# A nanobody against acetyl-CoA carboxylase biotin carboxyl carrier protein

The target is the biotin carboxyl carrier protein of acetyl-CoA carboxylase from Hyphomicrobiales.

Target sequence: PCLSRPGRRSRGDGPRSRPGPGAAPERGKTHPGAVPSPMVGTAYLRPSPEAKAFVEVGSRVEVGDKLLLIEAMKTFNEIVAPRAGTVAAIFVEDGQPVEYGEALIVIE

Starting nanobody, numbered sequentially along the chain: QVQLQESGGGLVQPGGSLRLSCAASGSISSFLILGWYRQPPGKQREWVATINFRDYTRYADSVKGRFAISRDNAKNTVYLQMNDLKPEDTAVYYCNARELGSDSWGQGTQVTVSS

All structures and binding outcomes described here are computational predictions, and none has been measured.

## The CDR1 and CDR3 loops

The first design changes the binder's serine 29 to alanine, serine 30 to isoleucine and leucine 100 to proline, and is predicted to bind more tightly than the starting nanobody. Positions 29 and 30, in CDR1, only graze the target around Pro49 before and after. In CDR3, Leu100 lies against the target's Pro47 and Leu69 and shares a backbone hydrogen bond with Pro47, whereas Pro100 rests on the target's Phe76. Proline may stiffen the loop while offering a nonpolar surface, but no edit can be credited alone. All three are carried forward in the running best.

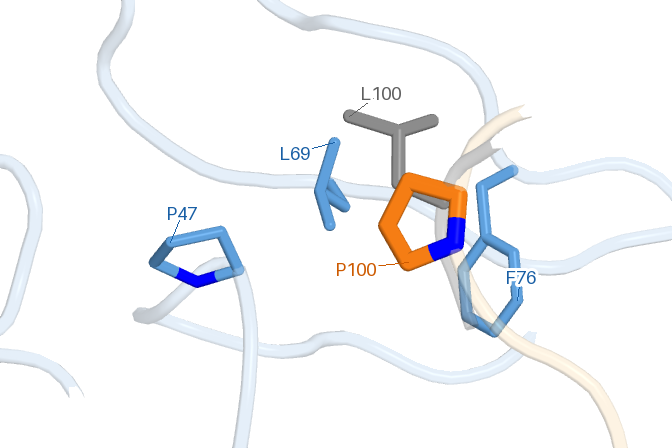
Leucine 100 to proline near Pro47, Leu69 and Phe76, with the old binder laid onto the new pose, the old side chain gray, the new one orange and target residues blue. In every panel, a dashed line is a polar contact in that particular model; only those that persist from model to model count as bonds in the text.

Changing arginine 98 to asparagine in CDR3 is predicted to stabilize the complex. Arg98 forms a salt bridge with the target's Glu71 but also lies against its Lys74. Asn98 instead hydrogen-bonds to the Lys74 backbone and contacts Phe76, while the binder's Asn96 gains a hydrogen bond and its Asp103 a salt bridge to Lys74. Removing a long, positive side chain probably lets these neighbors engage the lysine. The edit is kept.

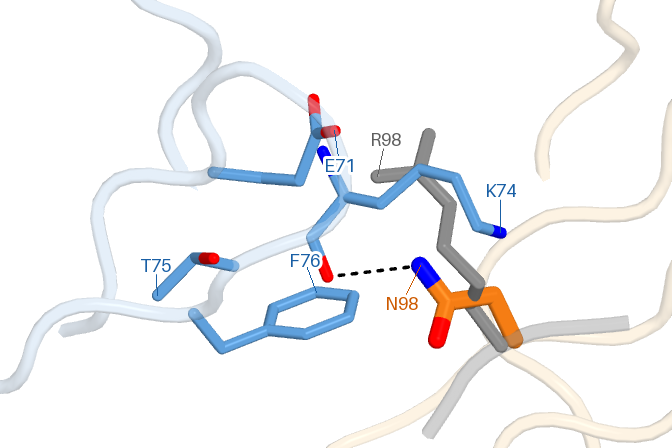
Arginine 98 to asparagine, with the target's Glu71, Lys74, Thr75 and Phe76.

## The surface around the target's Tyr44 and Phe76

With leucine 32 to tyrosine in CDR1, predicted binding is much weaker than for the running best. Leu32 sits among the target's Tyr44, Pro47, Ser48, Pro49 and Phe76, a largely nonpolar setting. The tyrosine variant cannot be placed reliably on the target, so its contacts are unknown, but a large ring with a hydroxyl plausibly fits poorly here. Leucine stays.

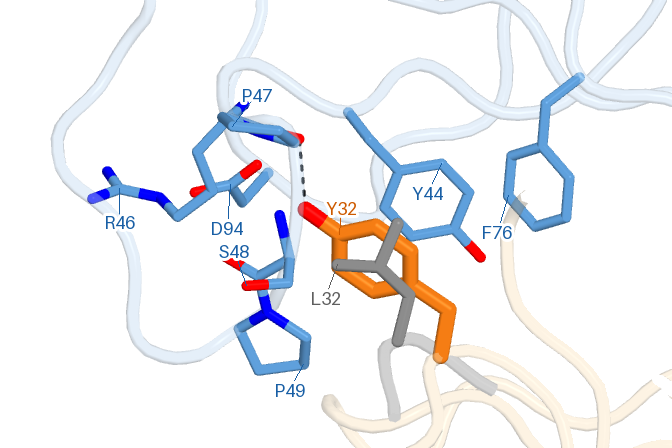
Leucine 32 to tyrosine, with the target's Tyr44, Arg46, Pro47, Ser48, Pro49, Phe76 and Asp94.

A design combining isoleucine 30 to serine, arginine 54 to lysine and asparagine 98 to arginine is a poorer predicted binder. Position 30 remains peripheral. In CDR2, Lys54 still touches the target's Asp94 but lacks arginine's salt bridge to it. Arg98 recovers its bridge to the target's Glu71, and the binder's Asn52 gains a hydrogen bond to the target's Tyr44, yet Asn96 and Asp103 of the binder lose their bonds to Lys74. The losses at either Asp94 or Lys74 could be responsible, and none of the edits is retained.

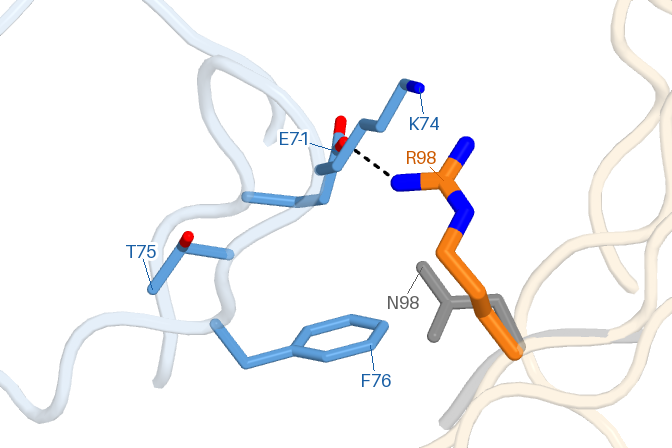
Asparagine 98 to arginine, with the target's Glu71, Lys74, Thr75 and Phe76.

Together, leucine 32 to tyrosine, asparagine 52 to tyrosine and asparagine 98 to aspartate are predicted to destabilize the complex greatly. In the running best, Asn52 of CDR2 joins Leu32 against the target's Tyr44, and Asn98 bonds to the Lys74 backbone. No dependable arrangement emerges for the variant, which is discarded. Since Tyr32 alone causes a large predicted loss, little can be learned about the other two edits.

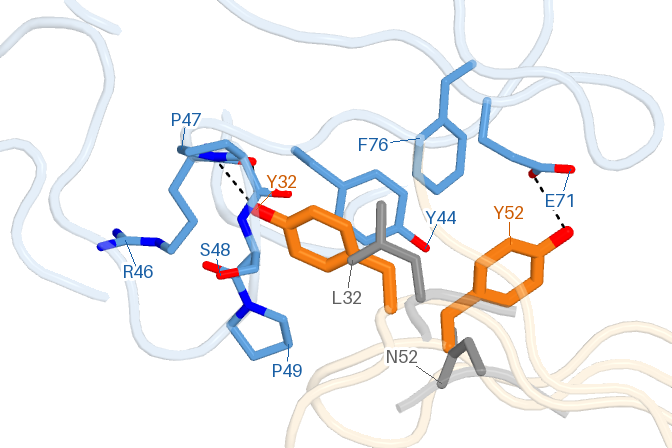
Leucine 32 to tyrosine and asparagine 52 to tyrosine, with the target's Tyr44, Arg46, Pro47, Ser48, Pro49, Glu71 and Phe76.

Isoleucine 33 to valine, in CDR1, leaves predicted binding about the same. Ile33 reaches the target's Tyr44, Glu71 and Phe76, while the shorter valine retains only Tyr44. The extra reach apparently adds little, though without a gain the running best keeps isoleucine.

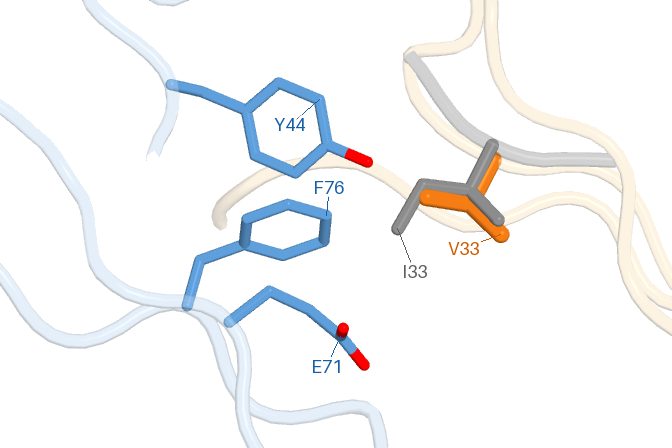
Isoleucine 33 to valine, with the target's Tyr44, Glu71 and Phe76.

The design carrying leucine 32 to arginine is predicted to bind far more weakly. Leucine's contacts with the target's aromatic rings and prolines give way to an uncertain binding mode. A long, charged side chain would probably be costly to bury in this nonpolar site, and the edit is dropped.

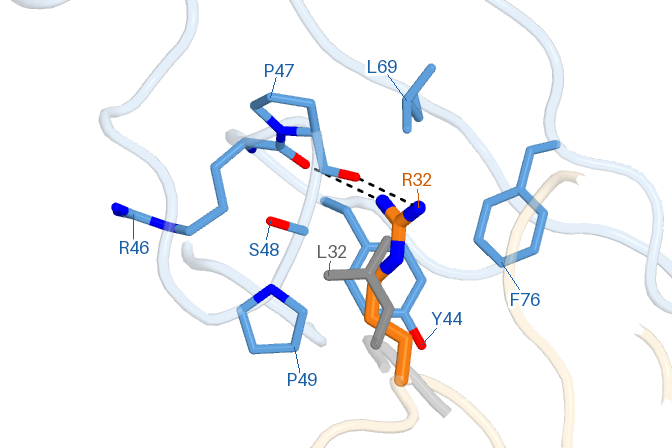
Leucine 32 to arginine, with the target's Tyr44, Arg46, Pro47, Ser48, Pro49, Leu69 and Phe76.

Changing phenylalanine 31 to glycine, leucine 32 to asparagine and glutamate 99 to threonine gives a much poorer predicted binder. Phe31 in CDR1 and Glu99 in CDR3 only brush the target's Pro49 and Phe76, respectively, and the variant has no trustworthy modelled complex. Replacing the well-enclosed leucine with a polar residue is the likeliest cause, although glycine could also loosen CDR1 and the effects are not separated. The running best is unchanged.

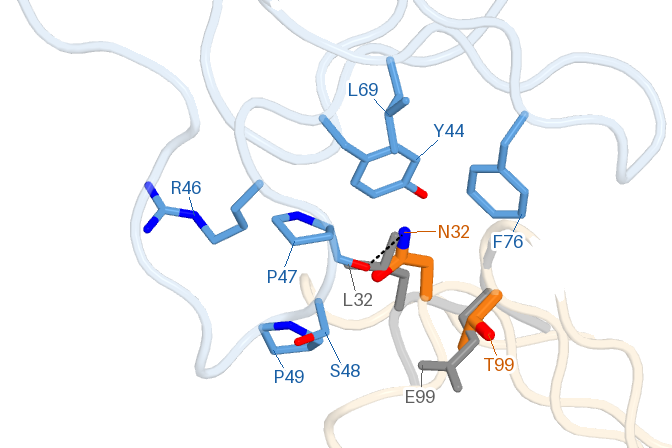
Leucine 32 to asparagine and glutamate 99 to threonine, with the target's Tyr44, Arg46, Pro47, Ser48, Pro49, Leu69 and Phe76.

## Around the target's Pro49

Predicted binding is weaker with isoleucine 30 to phenylalanine. Ile30 skims the target's Ser48, Pro49 and Glu50, whereas Phe30 settles against Glu50. An aromatic ring may be a poor partner for a carboxylate, though the contacts alone do not establish the cause. Isoleucine is retained.

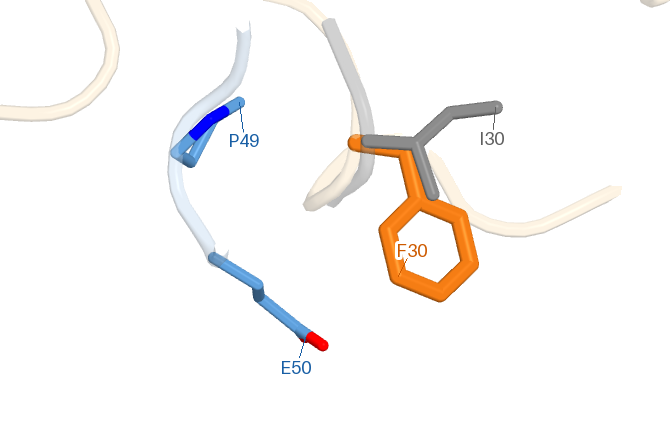
Isoleucine 30 to phenylalanine, with the target's Pro49 and Glu50.

Phenylalanine 31 to tyrosine makes no appreciable difference to predicted binding. Either ring makes only glancing contact with the target's Pro49, and the added hydroxyl finds no partner on the target. The edit is not carried forward.

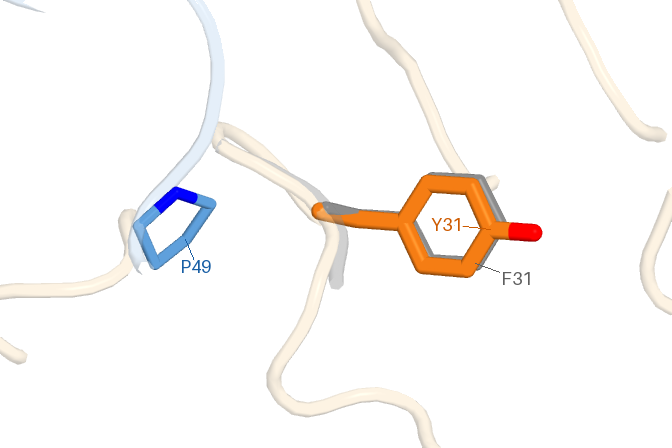
Phenylalanine 31 to tyrosine, with the target's Pro49.

In CDR2, phenylalanine 53 to tyrosine yields a design predicted to bind about as tightly as the running best. Phe53 lies against the target's Tyr44, Arg46, Pro49 and Asp94. Tyrosine keeps most of this packing and hydrogen-bonds to Arg46 and Asp94, while the binder's Asn52 gains hydrogen bonds to the target's Tyr44 and Gly95 backbone. The binder's Arg54, however, loses both its salt bridge to Asp94 and its proximity to the like-charged Arg46. Gains and losses seem to cancel, and phenylalanine remains.

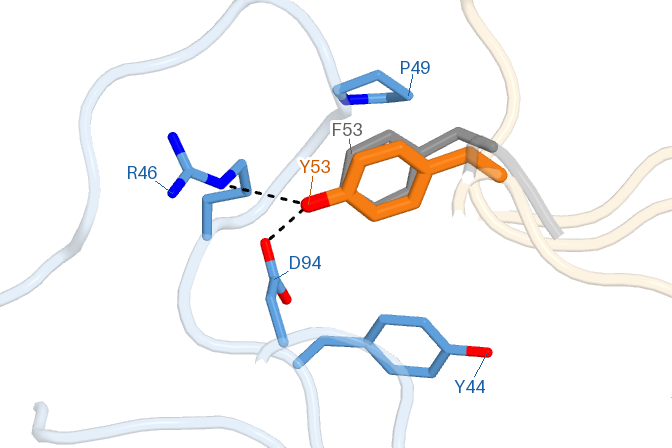
Phenylalanine 53 to tyrosine, with the target's Tyr44, Arg46, Pro49 and Asp94.

Leucine 32 to isoleucine is predicted to destabilize the complex. Isoleucine preserves contact with the target's Tyr44, Ser48 and Phe76 but not with Pro47 or Pro49. Branching closer to the backbone may make it a less complete fit in this design, despite its equal size and nonpolar character. Leucine is kept.

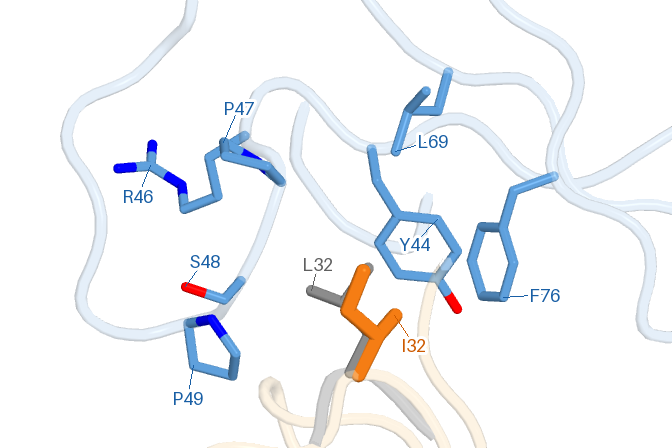
Leucine 32 to isoleucine, with the target's Tyr44, Arg46, Pro47, Ser48, Pro49, Leu69 and Phe76.

## The target's Gly95 and the neighboring CDR1 site

Tyrosine 56 to histidine, in CDR2, produces a better predicted binder. Tyr56 has only marginal contact with the target's Glu93, Asp94 and Gly95. His56 sits against Gly95 and hydrogen-bonds to its backbone. Glycine leaves the main chain accessible, and the smaller ring seems well placed to use it. This design becomes the running best.

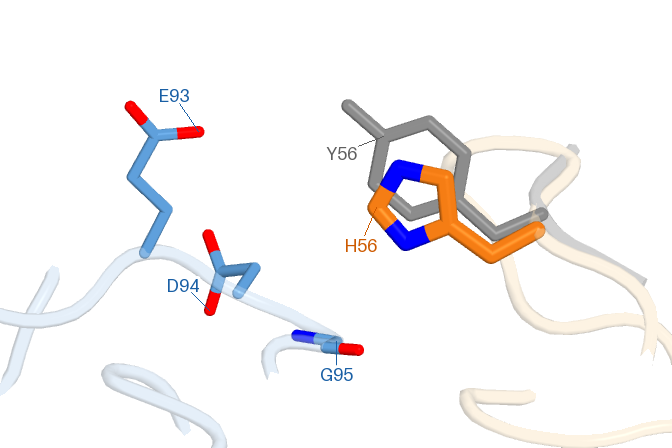
Tyrosine 56 to histidine, with the target's Glu93, Asp94 and Gly95.

With His56 in place, leucine 32 to isoleucine leaves predicted binding essentially unchanged. Isoleucine again contacts the target's Tyr44, Ser48 and Phe76 and misses Pro49, and the binder's Ile33 loses contact with Tyr44. Here Leu32 does not reach the target's Pro47 either, so there may be less to lose. The cost of isoleucine appears to depend on its surroundings, and leucine stays.

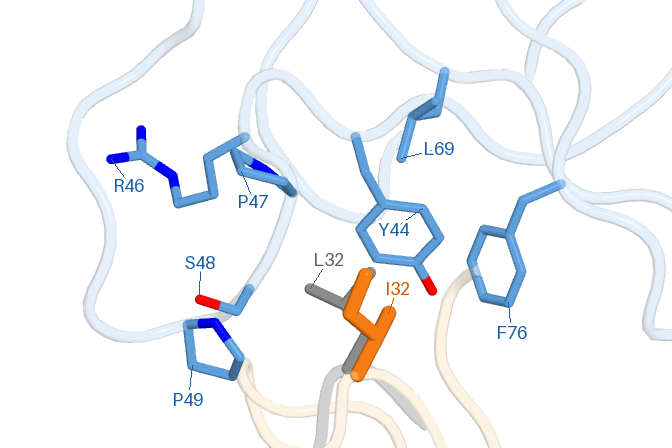
Leucine 32 to isoleucine in the His56 design, with the target's Tyr44, Arg46, Pro47, Ser48, Pro49, Leu69 and Phe76.

## The polar side chains of CDR3 and CDR2

Predicted binding is stronger after changing glutamate 99 to lysine. Glu99 just grazes the target's Phe76, and Lys99 grazes Pro47 and Phe76 without forming a salt bridge. The binder's Leu32 and Pro100 both gain contact with Pro47. The benefit is probably indirect, perhaps because CDR3 settles differently without the glutamate. Lys99 joins the running best.

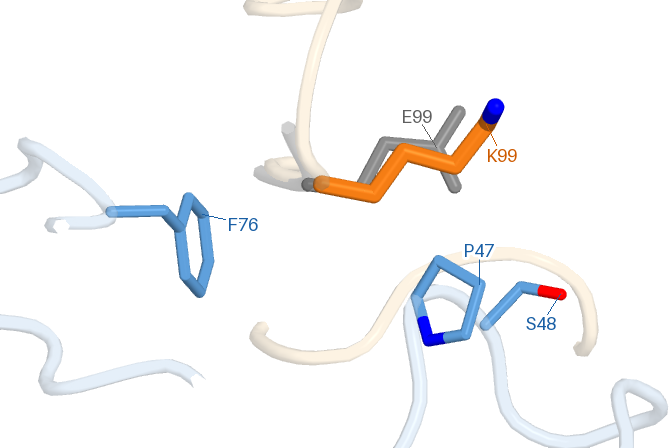
Glutamate 99 to lysine, with the target's Pro47, Ser48 and Phe76.

The design with lysine 99 to serine is a comparable predicted binder. Serine makes the same faint contacts with the target's Pro47 and Phe76, although the binder's Pro100 loses its contact with Pro47. This suggests that the preceding gain owes more to removing glutamate than to adding a positive charge or that Pro100 contact. Lysine is retained.

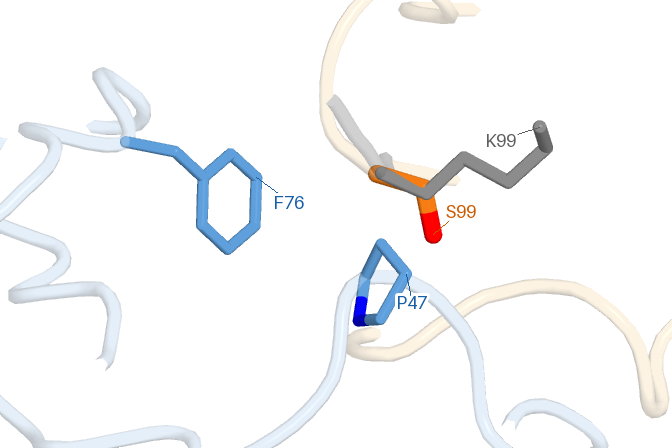
Lysine 99 to serine, with the target's Pro47 and Phe76.

Changing aspartate 103 to proline in CDR3 gives a design predicted to bind more weakly. Asp103 forms a salt bridge with the target's Lys74, whereas proline makes no lasting contact, and the binder's Asn96 also loses its hydrogen bond to the lysine. The polar group around Lys74 therefore seems to matter, though proline may also distort the loop. The edit is rejected.

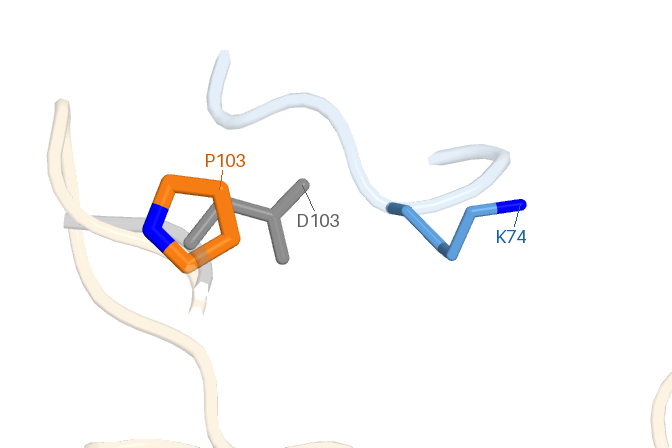
Aspartate 103 to proline, with the target's Lys74.

Arginine 54 to asparagine is predicted to destabilize the complex greatly. Arg54 rests against the target's Asp94 and forms a salt bridge with it, despite the nearby positive charge of the target's Arg46. Asn54 offers only a hydrogen bond to the Asp94 backbone, and the binder's His56 no longer sits against Gly95. Arginine's reach and charge probably help hold this part of CDR2 in place, and it is kept.

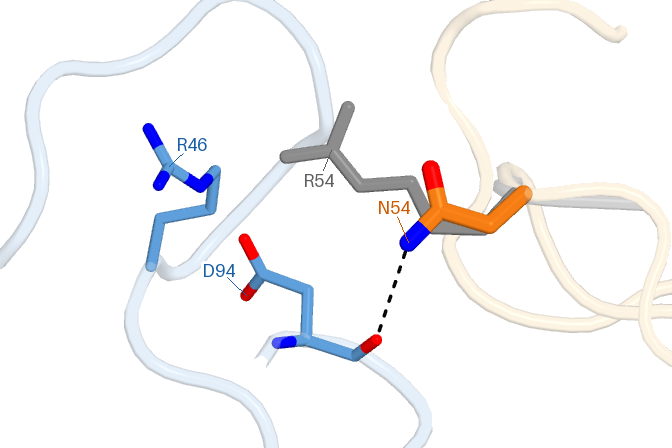
Arginine 54 to asparagine, with the target's Arg46 and Asp94.

## The complex as a whole

The best design overall carries serine 29 to alanine, serine 30 to isoleucine, tyrosine 56 to histidine, arginine 98 to asparagine, glutamate 99 to lysine and leucine 100 to proline. It is predicted to bind far more tightly than the starting nanobody, and its interface is modelled with confidence.

Final sequence: QVQLQESGGGLVQPGGSLRLSCAASGSIAIFLILGWYRQPPGKQREWVATINFRDHTRYADSVKGRFAISRDNAKNTVYLQMNDLKPEDTAVYYCNANKPGSDSWGQGTQVTVSS

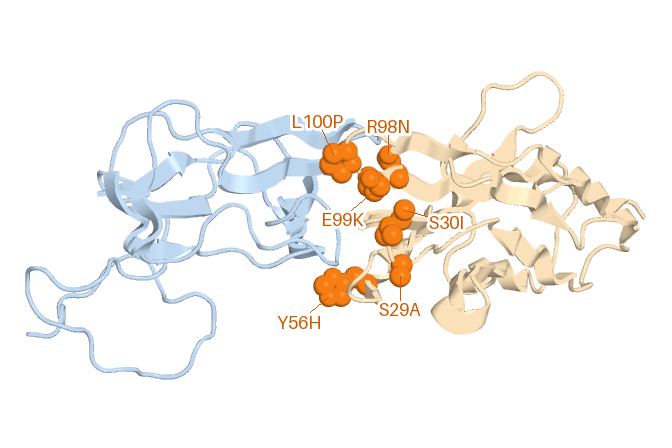
The whole final complex, with the target pale blue, the binder pale orange and side chains that differ from the start as orange spheres.

## What the target asks of a binder

The predictions favor nonpolar side chains over the target's Tyr44, Pro47, Pro49 and Phe76. Leucine at binder position 32 is central. Tyrosine and arginine there are best avoided, and isoleucine is at most equivalent. Around it, position 33 accepts isoleucine or valine and position 53 phenylalanine or tyrosine, while Pro100, never tested alone, covers the target's Pro47, Leu69 and Phe76.

At the target's Lys74, the predictions favor short polar and acidic partners: the binder's Asn96, Asn98 and Asp103, alongside framework contacts from Tyr37 and Trp105. Arginine at 98 and proline at 103 both disrupt this arrangement. At the target's Asp94 and Gly95, they favor arginine at binder position 54, where asparagine is very costly, and histidine at 56 to reach the backbone.

At the margins, binder position 31 tolerates phenylalanine or tyrosine, and position 99 lysine or serine. The predictions disfavor glutamate at 99 and phenylalanine at 30.